Student: The target is an antibiotic biosynthesis monooxygenase from Bacteroidota: MMVRISEIDILPEFLNEYNAILKEEAAASVQKEPGVIAIFPMSMKEQPNQIRIVEIYADSAAYRSHLKTPHFRHYKTSTQKMVRSLKLVDMNALDREAMLHIFRKLK

The starting nanobody is: QLQLVESGGGLVQAGGSLRLSCTASGSFSSGGWFRQGPGKEREFVAVIDDDGSEIYYVDSVKGRFTISRDNAKNTLYLQMNSLKSEDTAVYYCAADTVDSPSWYEYWGKGTRVTVSS

Here is the predicted structure of the unmutated complex.
């Protein structure tokens, strides 16, 4: 299992357009790719241009496959002009069993 | 590890043209050009996806600059026409591989473009 947090600073003039493109990418990824377990986009309450995305992939092969999809490549290419800064933080899942129970609660 | 080497910078008069090249040490997926003017932050200029079907520019260069690539040569190009003094900057090539954990992990050292009036 691969877990990552994306930390993204969006130029304010592009925020609405970026959020629309991100929503389409996240939905396409989860719907079309069995190996994309979760893409959870979030923003900071007081700084909505500060985006945080929790990403969960089944394994490294699922992640590499995701990078090749037309929907991810479109997102990456089309939003490049909108991104002031980007940091990808690879994470360890400290309690994989708890993660399974957490997602079940969302119905 | 991917290495990127830019070339083609120089001094040019306003209204002139330059073509920048960036040769990669291996194949890459997305490629882009960025620039940093005197006293400014680095800014996005242009990006092209792996097969060239998606291309985007910053608004200030649309119609004047053309990004392209030659995948057989692992090379990225930026044709710069109708140059203005505000285009004066160090131009950086950036690229990803399919195995890269981040966007534009690899960067060249830059090539200087000076547009004189």
């Amino acid at each position: 299992m691969m877990v990552r947090i994306s930390e993204i600073d969006i130029l304010p003039e592009f925020l609405n357009e970026y959020n629309a493109i991100l929503k389409e990418e996240a939905a396409a990824s989860v719907q079309k790719e069995p190996g994309v377990i979760a893409i959870f986009p979030m923003s900071m309450k007081e700084q909505p241009n500060q985006i945080r995305i929790v990403e969960i992939y089944a394994d490294s092969a699922a992640y590499r496959s995701h990078l090749k999809t037309p929907h991810f490549r479109h997102y990456k290419t089309s939003t490049q002009k909108m991104v002031r800064s980007l940091k990808l933080v690879d994470m360890n899942a400290l309690d994989r069993e708890a993660m399974l129970h957490i997602f079940r609660k969302l119905k | 590890q991917l290495q990127l080497v830019e070339s083609g910078g120089g001094l040019v008069q306003a209204g002139g043209s330059l073509r920048l090249s960036c040769t990669a040490s291996g194949s890459f997926s997305s490629g882009g050009w960025f620039r940093q003017g005197p006293g400014k932050e680095r800014e996005f200029v242009a990006v092209i996806d792996d097969d060239g079907s998606e291309i985007y520019y910053v608004d200030s260069v649309k119609g004047r600059f053309t990004i392209s690539r030659d995948n057989a040569k692992n090379t990225l190009y930026l044709q710069m026409n109708s140059l203005k003094s505000e285009d004066t900057a160090v131009y950086y090539c950036a690229a990803d591989t399919v195995d890269s954990p981040s966007w534009y992990e690899y960067w060249g050292k830059g090539t200087r473009v000076t547009v004189s009036s």

All structures and binding outcomes here are computed predictions, with nothing measured experimentally.

With each chain numbered sequentially, does S30N/D49N give the target a stronger partner than the starting design?

Tutor: Yes, a stronger predicted partner, and it becomes the running best. In the binder's first binding loop, CDR1, S30 only grazes target T77, whereas N30 hydrogen-bonds to that helix residue. Position 49, in CDR2, hardly reaches T77 either way. Binder S100 and W103 gain hydrogen bonds to target K76 and T79, respectively. The longer amide at 30 plausibly helps, but this round cannot separate the two changes.

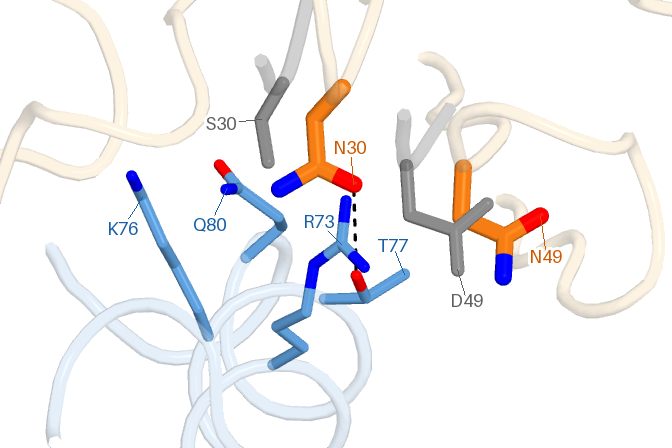
S30N/D49N near target R73, K76, T77 and Q80, with old side chains gray, new ones orange and target residues blue. Dashes in these pictures mark polar contacts in a single prediction; the text follows the consensus of the predictions, so the two can differ.

Student: Is binding lower or higher after Y104L?

Tutor: Higher, by prediction, so the change is kept. In the binder's CDR3, Y104 rests against target Q80 and hydrogen-bonds to it. Leucine keeps the contact without the bond, suggesting that a smaller nonpolar side chain fits this spot better.

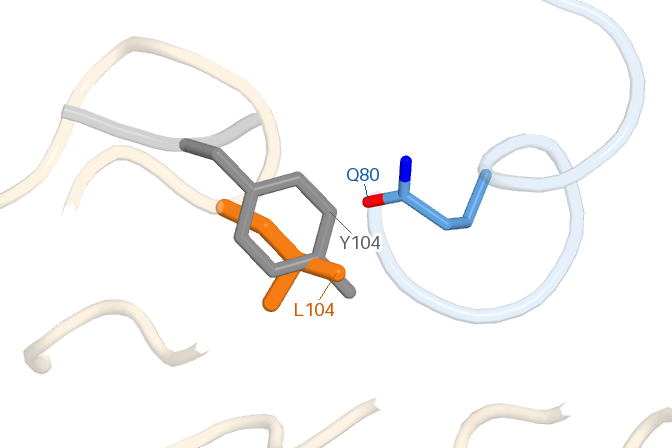
Y104L beside target Q80.

Student: Does E54K/S100V hurt binding?

Tutor: Yes, predicted binding suffers greatly, and the running best stands. Binder E54, in CDR2, hydrogen-bonds to target H74, and S100, in CDR3, has a backbone hydrogen bond with target K76. The variant cannot be placed reliably on the target. A lysine may be unwelcome near this positively charged helix, though either change could be responsible.

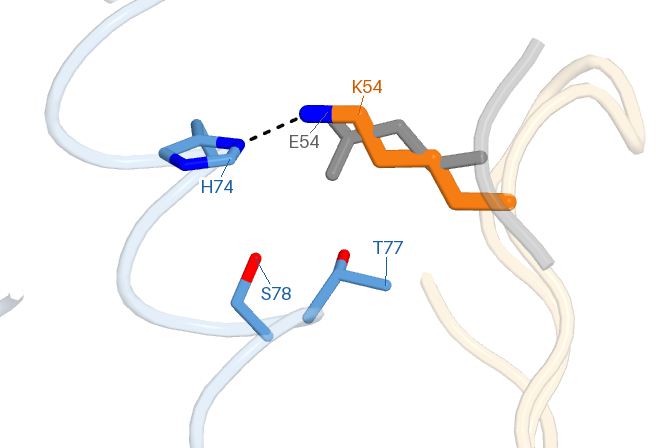
E54K with target H74, T77 and S78.

Student: Is the N30F variant worse at binding than the running best?

Tutor: Yes, it is predicted to be far worse. Phenylalanine lies against target K76 and T77 but cannot make asparagine's hydrogen bond to T77. Binder S100 also loses its bond to K76. Nonpolar bulk seems a poor replacement for that polar contact.

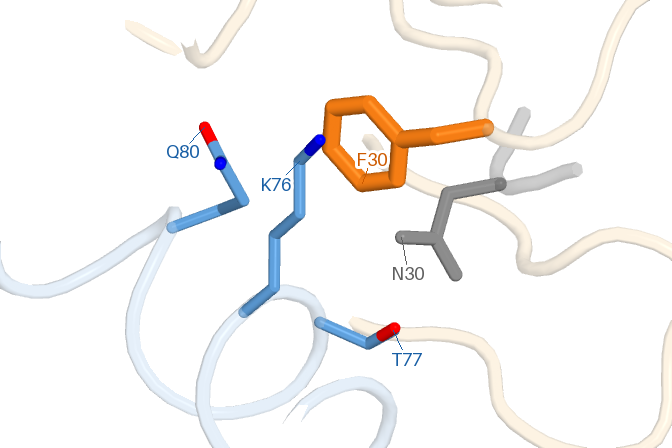
N30F with target K76, T77 and Q80.

Student: Does N30T give the target a stronger partner?

Tutor: No, a weaker one in the predictions, so N30 stays. Threonine scarcely reaches target T77, and binder N49 loses its contact there, although binder S29 gains a hydrogen bond to target R73. Like serine, threonine is polar but probably too short to do asparagine's job.

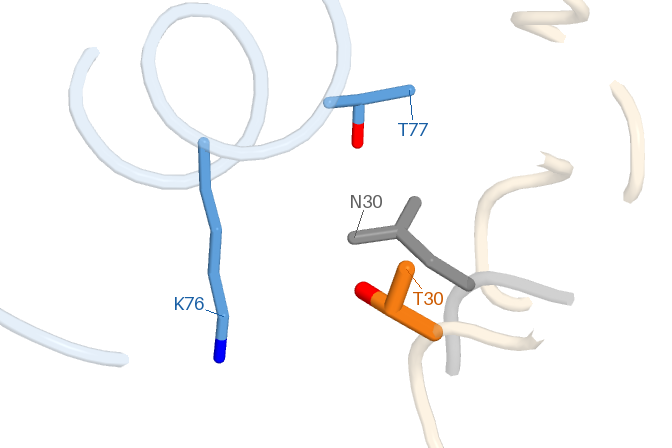
N30T beside target K76 and T77.

Student: Is binding lower or higher after V98A?

Tutor: Neither; computed binding is essentially the same, and V98 stays. This CDR3 valine only brushes target L67 and K68, and alanine still brushes L67, so there is apparently little to lose by trimming it.

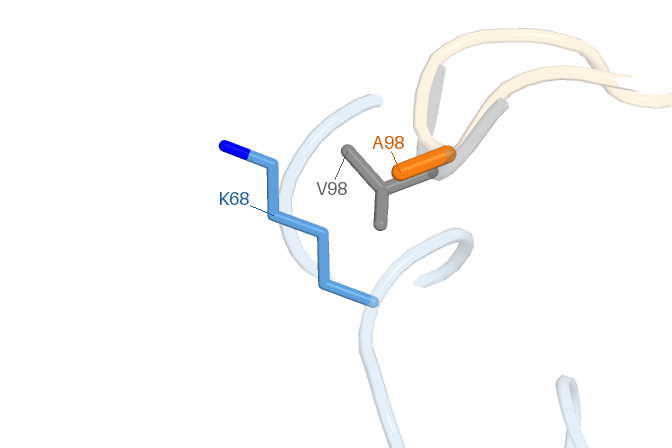
V98A near target K68.

Student: Does Y56F hurt binding?

Tutor: Yes, it hurts predicted binding and is dropped. Just past the binder's CDR2, both rings sit against target T77 and S78. Only the hydroxyl is removed, and the contacts do not explain why that matters.

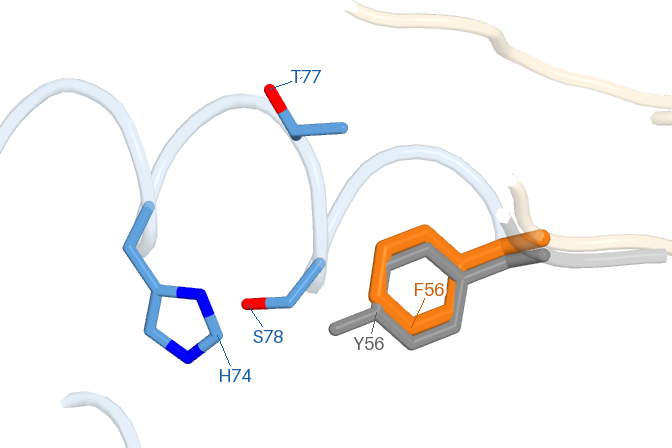
Y56F with target H74, T77 and S78.

Student: Is P101D/S102R worse at binding than the running best?

Tutor: No, it is predicted to be equivalent, and is not adopted. In CDR3, P101 touches target L88. Aspartate keeps that contact, reaches target L67, and adds a salt bridge to target R4 and a hydrogen bond to Y63. Binder position 102 keeps its backbone bond with target K76. The cost of partly burying a charge may offset the new contacts.

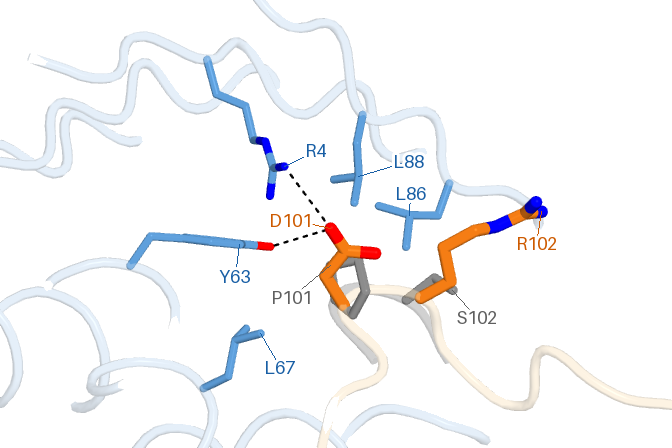
P101D/S102R with target R4, Y63, L67, L86 and L88.

Student: Does E54Q/W103F make a stronger partner for the target?

Tutor: No, a far weaker one is expected, so neither change is kept. Binder Q54 still hydrogen-bonds to target H74 but lacks the negative charge. In CDR3, W103 nestles among target I8, Y75, K76, Q80, V83 and L86, hydrogen-bonding to T79 and the K76 backbone. Phenylalanine loses both bonds and the I8 and V83 contacts. Those losses, the missing charge, or both could matter.

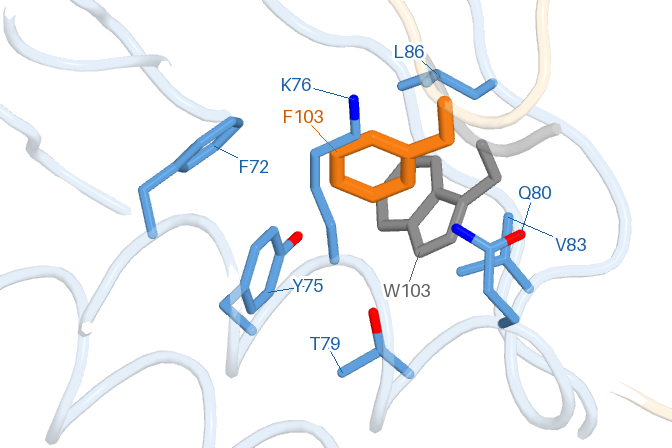
W103F among target F72, Y75, K76, T79, Q80, V83 and L86.

Student: Is binding lower or higher after Y56T?

Tutor: Much lower, as modelled, so Y56 stays. Threonine gives up tyrosine's packing against target T77 and S78 for a hydrogen bond to the T77 backbone and contact with target K81. Binder N49, S100 and P101 lose contacts too, so the damage may extend across the interface.

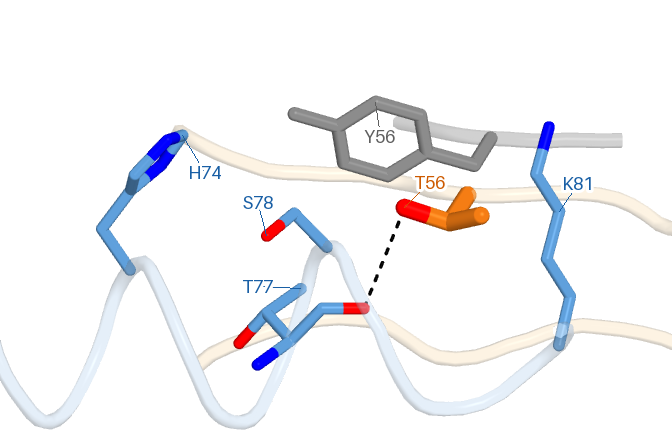
Y56T with target H74, T77, S78 and K81.

Student: Does S29R/N49H hurt binding?

Tutor: Yes, the predicted loss is large, and the pair is dropped. In CDR1, S29 hardly meets target R73, while arginine presses a like charge against it. Binder H49 keeps contact with target T77 and adds hydrogen bonds to it and the R73 backbone. But the binder shifts, losing its N30 bond to T77 and its D96 salt bridge to target K76. Repulsion and crowding are both plausible causes.

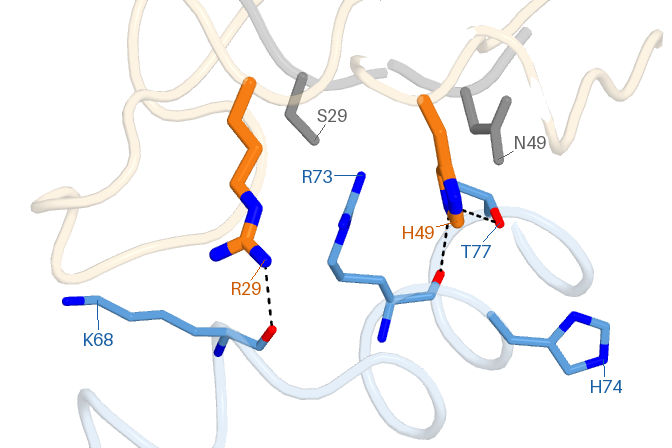
S29R/N49H with target K68, R73, H74 and T77.

Student: Is E54R worse at binding than the running best?

Tutor: Yes, far worse in the predictions, so E54 stays. Glutamate hydrogen-bonds to target H74, whereas with arginine no dependable binding arrangement emerges. This change comes alone, which strengthens the inference that a positive charge at binder position 54 is poorly tolerated.

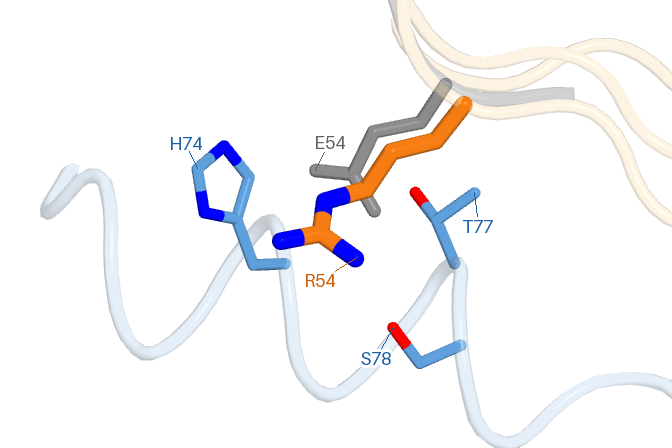
E54R with target H74, T77 and S78.

Student: Does D99E/S100T give the target a stronger partner?

Tutor: No, an equivalent one by prediction, and the running best stands. Either acid at binder position 99 only skims target L67 and K68. Position 100 keeps its hydrogen bond with target K76; being a backbone bond, it may depend little on the side chain. Added contacts from binder N30, D96 and T97 bring no clear benefit.

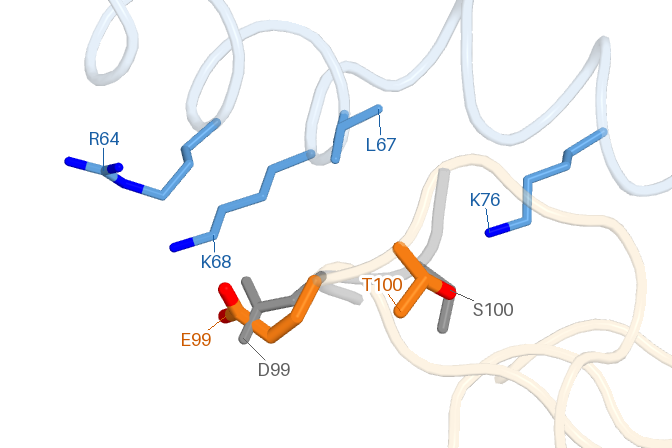
D99E/S100T with target R64, L67, K68 and K76.

Student: Is binding lower or higher after S102R/W103Y?

Tutor: Predicted binding is higher, making this the running best. Binder R102 keeps the backbone bond with target K76 and now reaches L88 on a target strand. Binder Y103 gives up target I8, Y75 and the bond to the K76 backbone, but still lies against K76, Q80, V83 and L86. Unlike phenylalanine, it also preserves the hydrogen bond to target T79. Binder D96 and T97 gain contacts with K76. A ring that can hydrogen-bond seems to suit 103, though neither change can take sole credit.

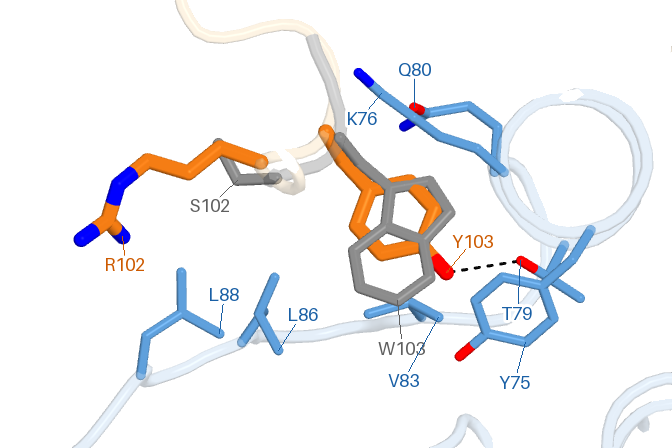
S102R/W103Y with target Y75, K76, T79, Q80, V83, L86 and L88.

Student: Does P101N/L104K hurt binding?

Tutor: Yes, it is expected to, and the pair is dropped. Binder P101 rests against target Y63, L67 and L88; asparagine instead hydrogen-bonds to target R64. Binder L104 touches target Q80, while lysine finds no lasting partner. The binder shifts, gaining a salt bridge from its R102 to target D90 but losing the one from its D96 to target K76. Lost nonpolar packing at either position may contribute.

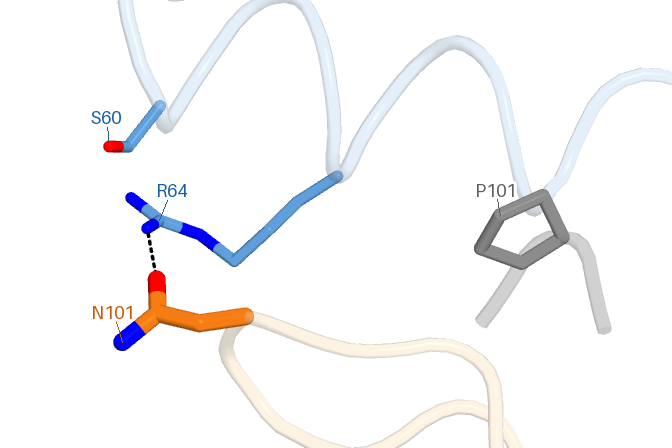
P101N near target S60 and R64, with the old binder laid onto the new pose.

Student: Is S29K/N49T worse at binding than the running best?

Tutor: Yes, it is computed to be far worse and is not kept. Binder T49 touches target T77 as asparagine does. Lysine at 29, unlike serine, brings a positive charge near target R73, and binder D50 loses its salt bridge to that arginine. This echoes S29R and suggests repulsion, although both rounds also alter position 49.

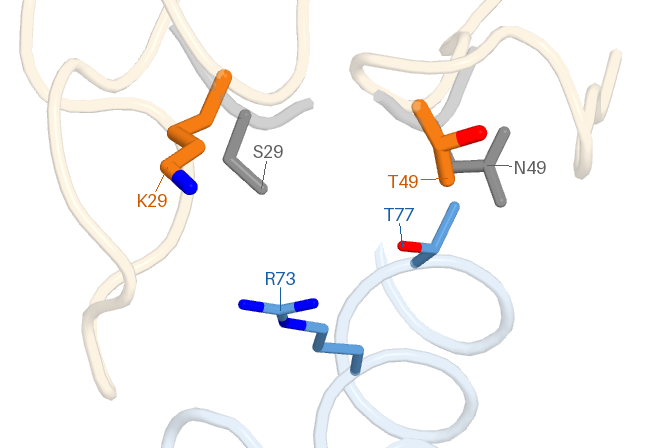
S29K/N49T with target R73 and T77.

Student: Does Y56P/R102T make a stronger partner?

Tutor: No, a weaker predicted partner, so the running best stands. Binder P56 keeps contact with target T77 but loses S78. Binder T102 retains the backbone bond with target K76 and the contact with L88, and adds L86. Elsewhere, binder D96, T97 and P101 lose contacts. Removing tyrosine is a plausible cause, given the other changes at 56, but it is not isolated here.

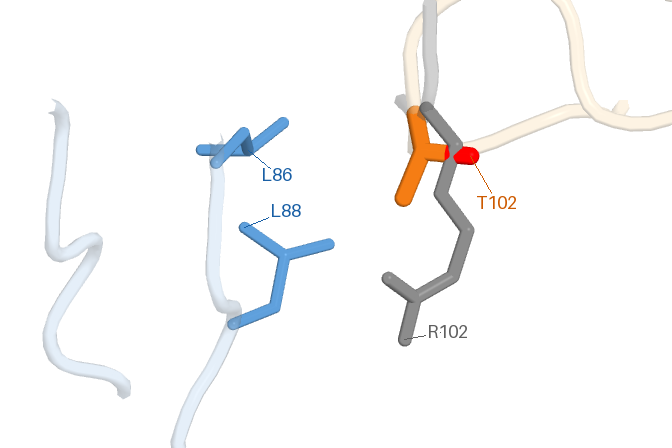
R102T beside target L86 and L88.

Student: Which design is best overall?

Tutor: The one carrying S30N/D49N/S102R/W103Y/Y104L. It is predicted to bind far better than the start, with a confidently modelled interface: QLQLVESGGGLVQAGGSLRLSCTASGSFSNGGWFRQGPGKEREFVAVINDDGSEIYYVDSVKGRFTISRDNAKNTLYLQMNSLKSEDTAVYYCAADTVDSPRYLEYWGKGTRVTVSS

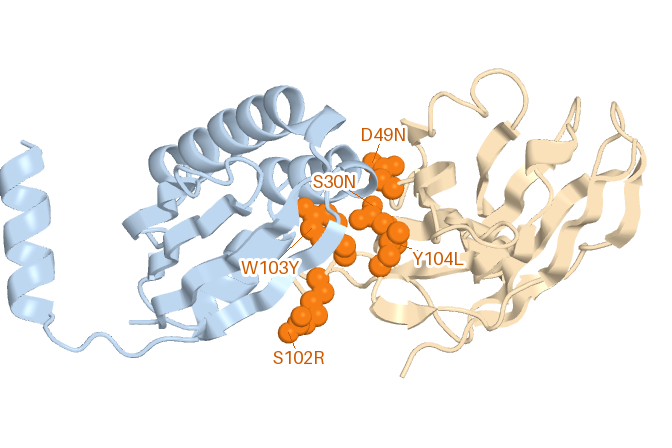
The final complex, with the target pale blue, the binder pale orange and side chains that differ from the start as orange spheres.

Student: What does this target want from a binder?

Tutor: The predictions favor a polar grip on the target helix around R73 to K81. Binder D50 and D96 form salt bridges with target R73 and K76, while binder E54 and N30 hydrogen-bond to target H74 and T77. Backbone bonds involving binder positions 97, 100 and 102 also converge on K76.

For packing, they favor tyrosine at binder position 56, leucine at 104, and apparently a hydrogen-bonding aromatic at 103, best seen as tyrosine paired with R102. Binder P101 and R102 extend the contact to target L88, while positions 98 to 100 tolerate the conservative changes tried.

They disfavor positive charge at binder position 54 and probably 29, short or bulky nonpolar replacements for N30, and removal of Y56 or even its hydroxyl. Extra contacts alone do not ensure better predicted binding, particularly when existing hydrogen bonds and salt bridges to the helix are lost.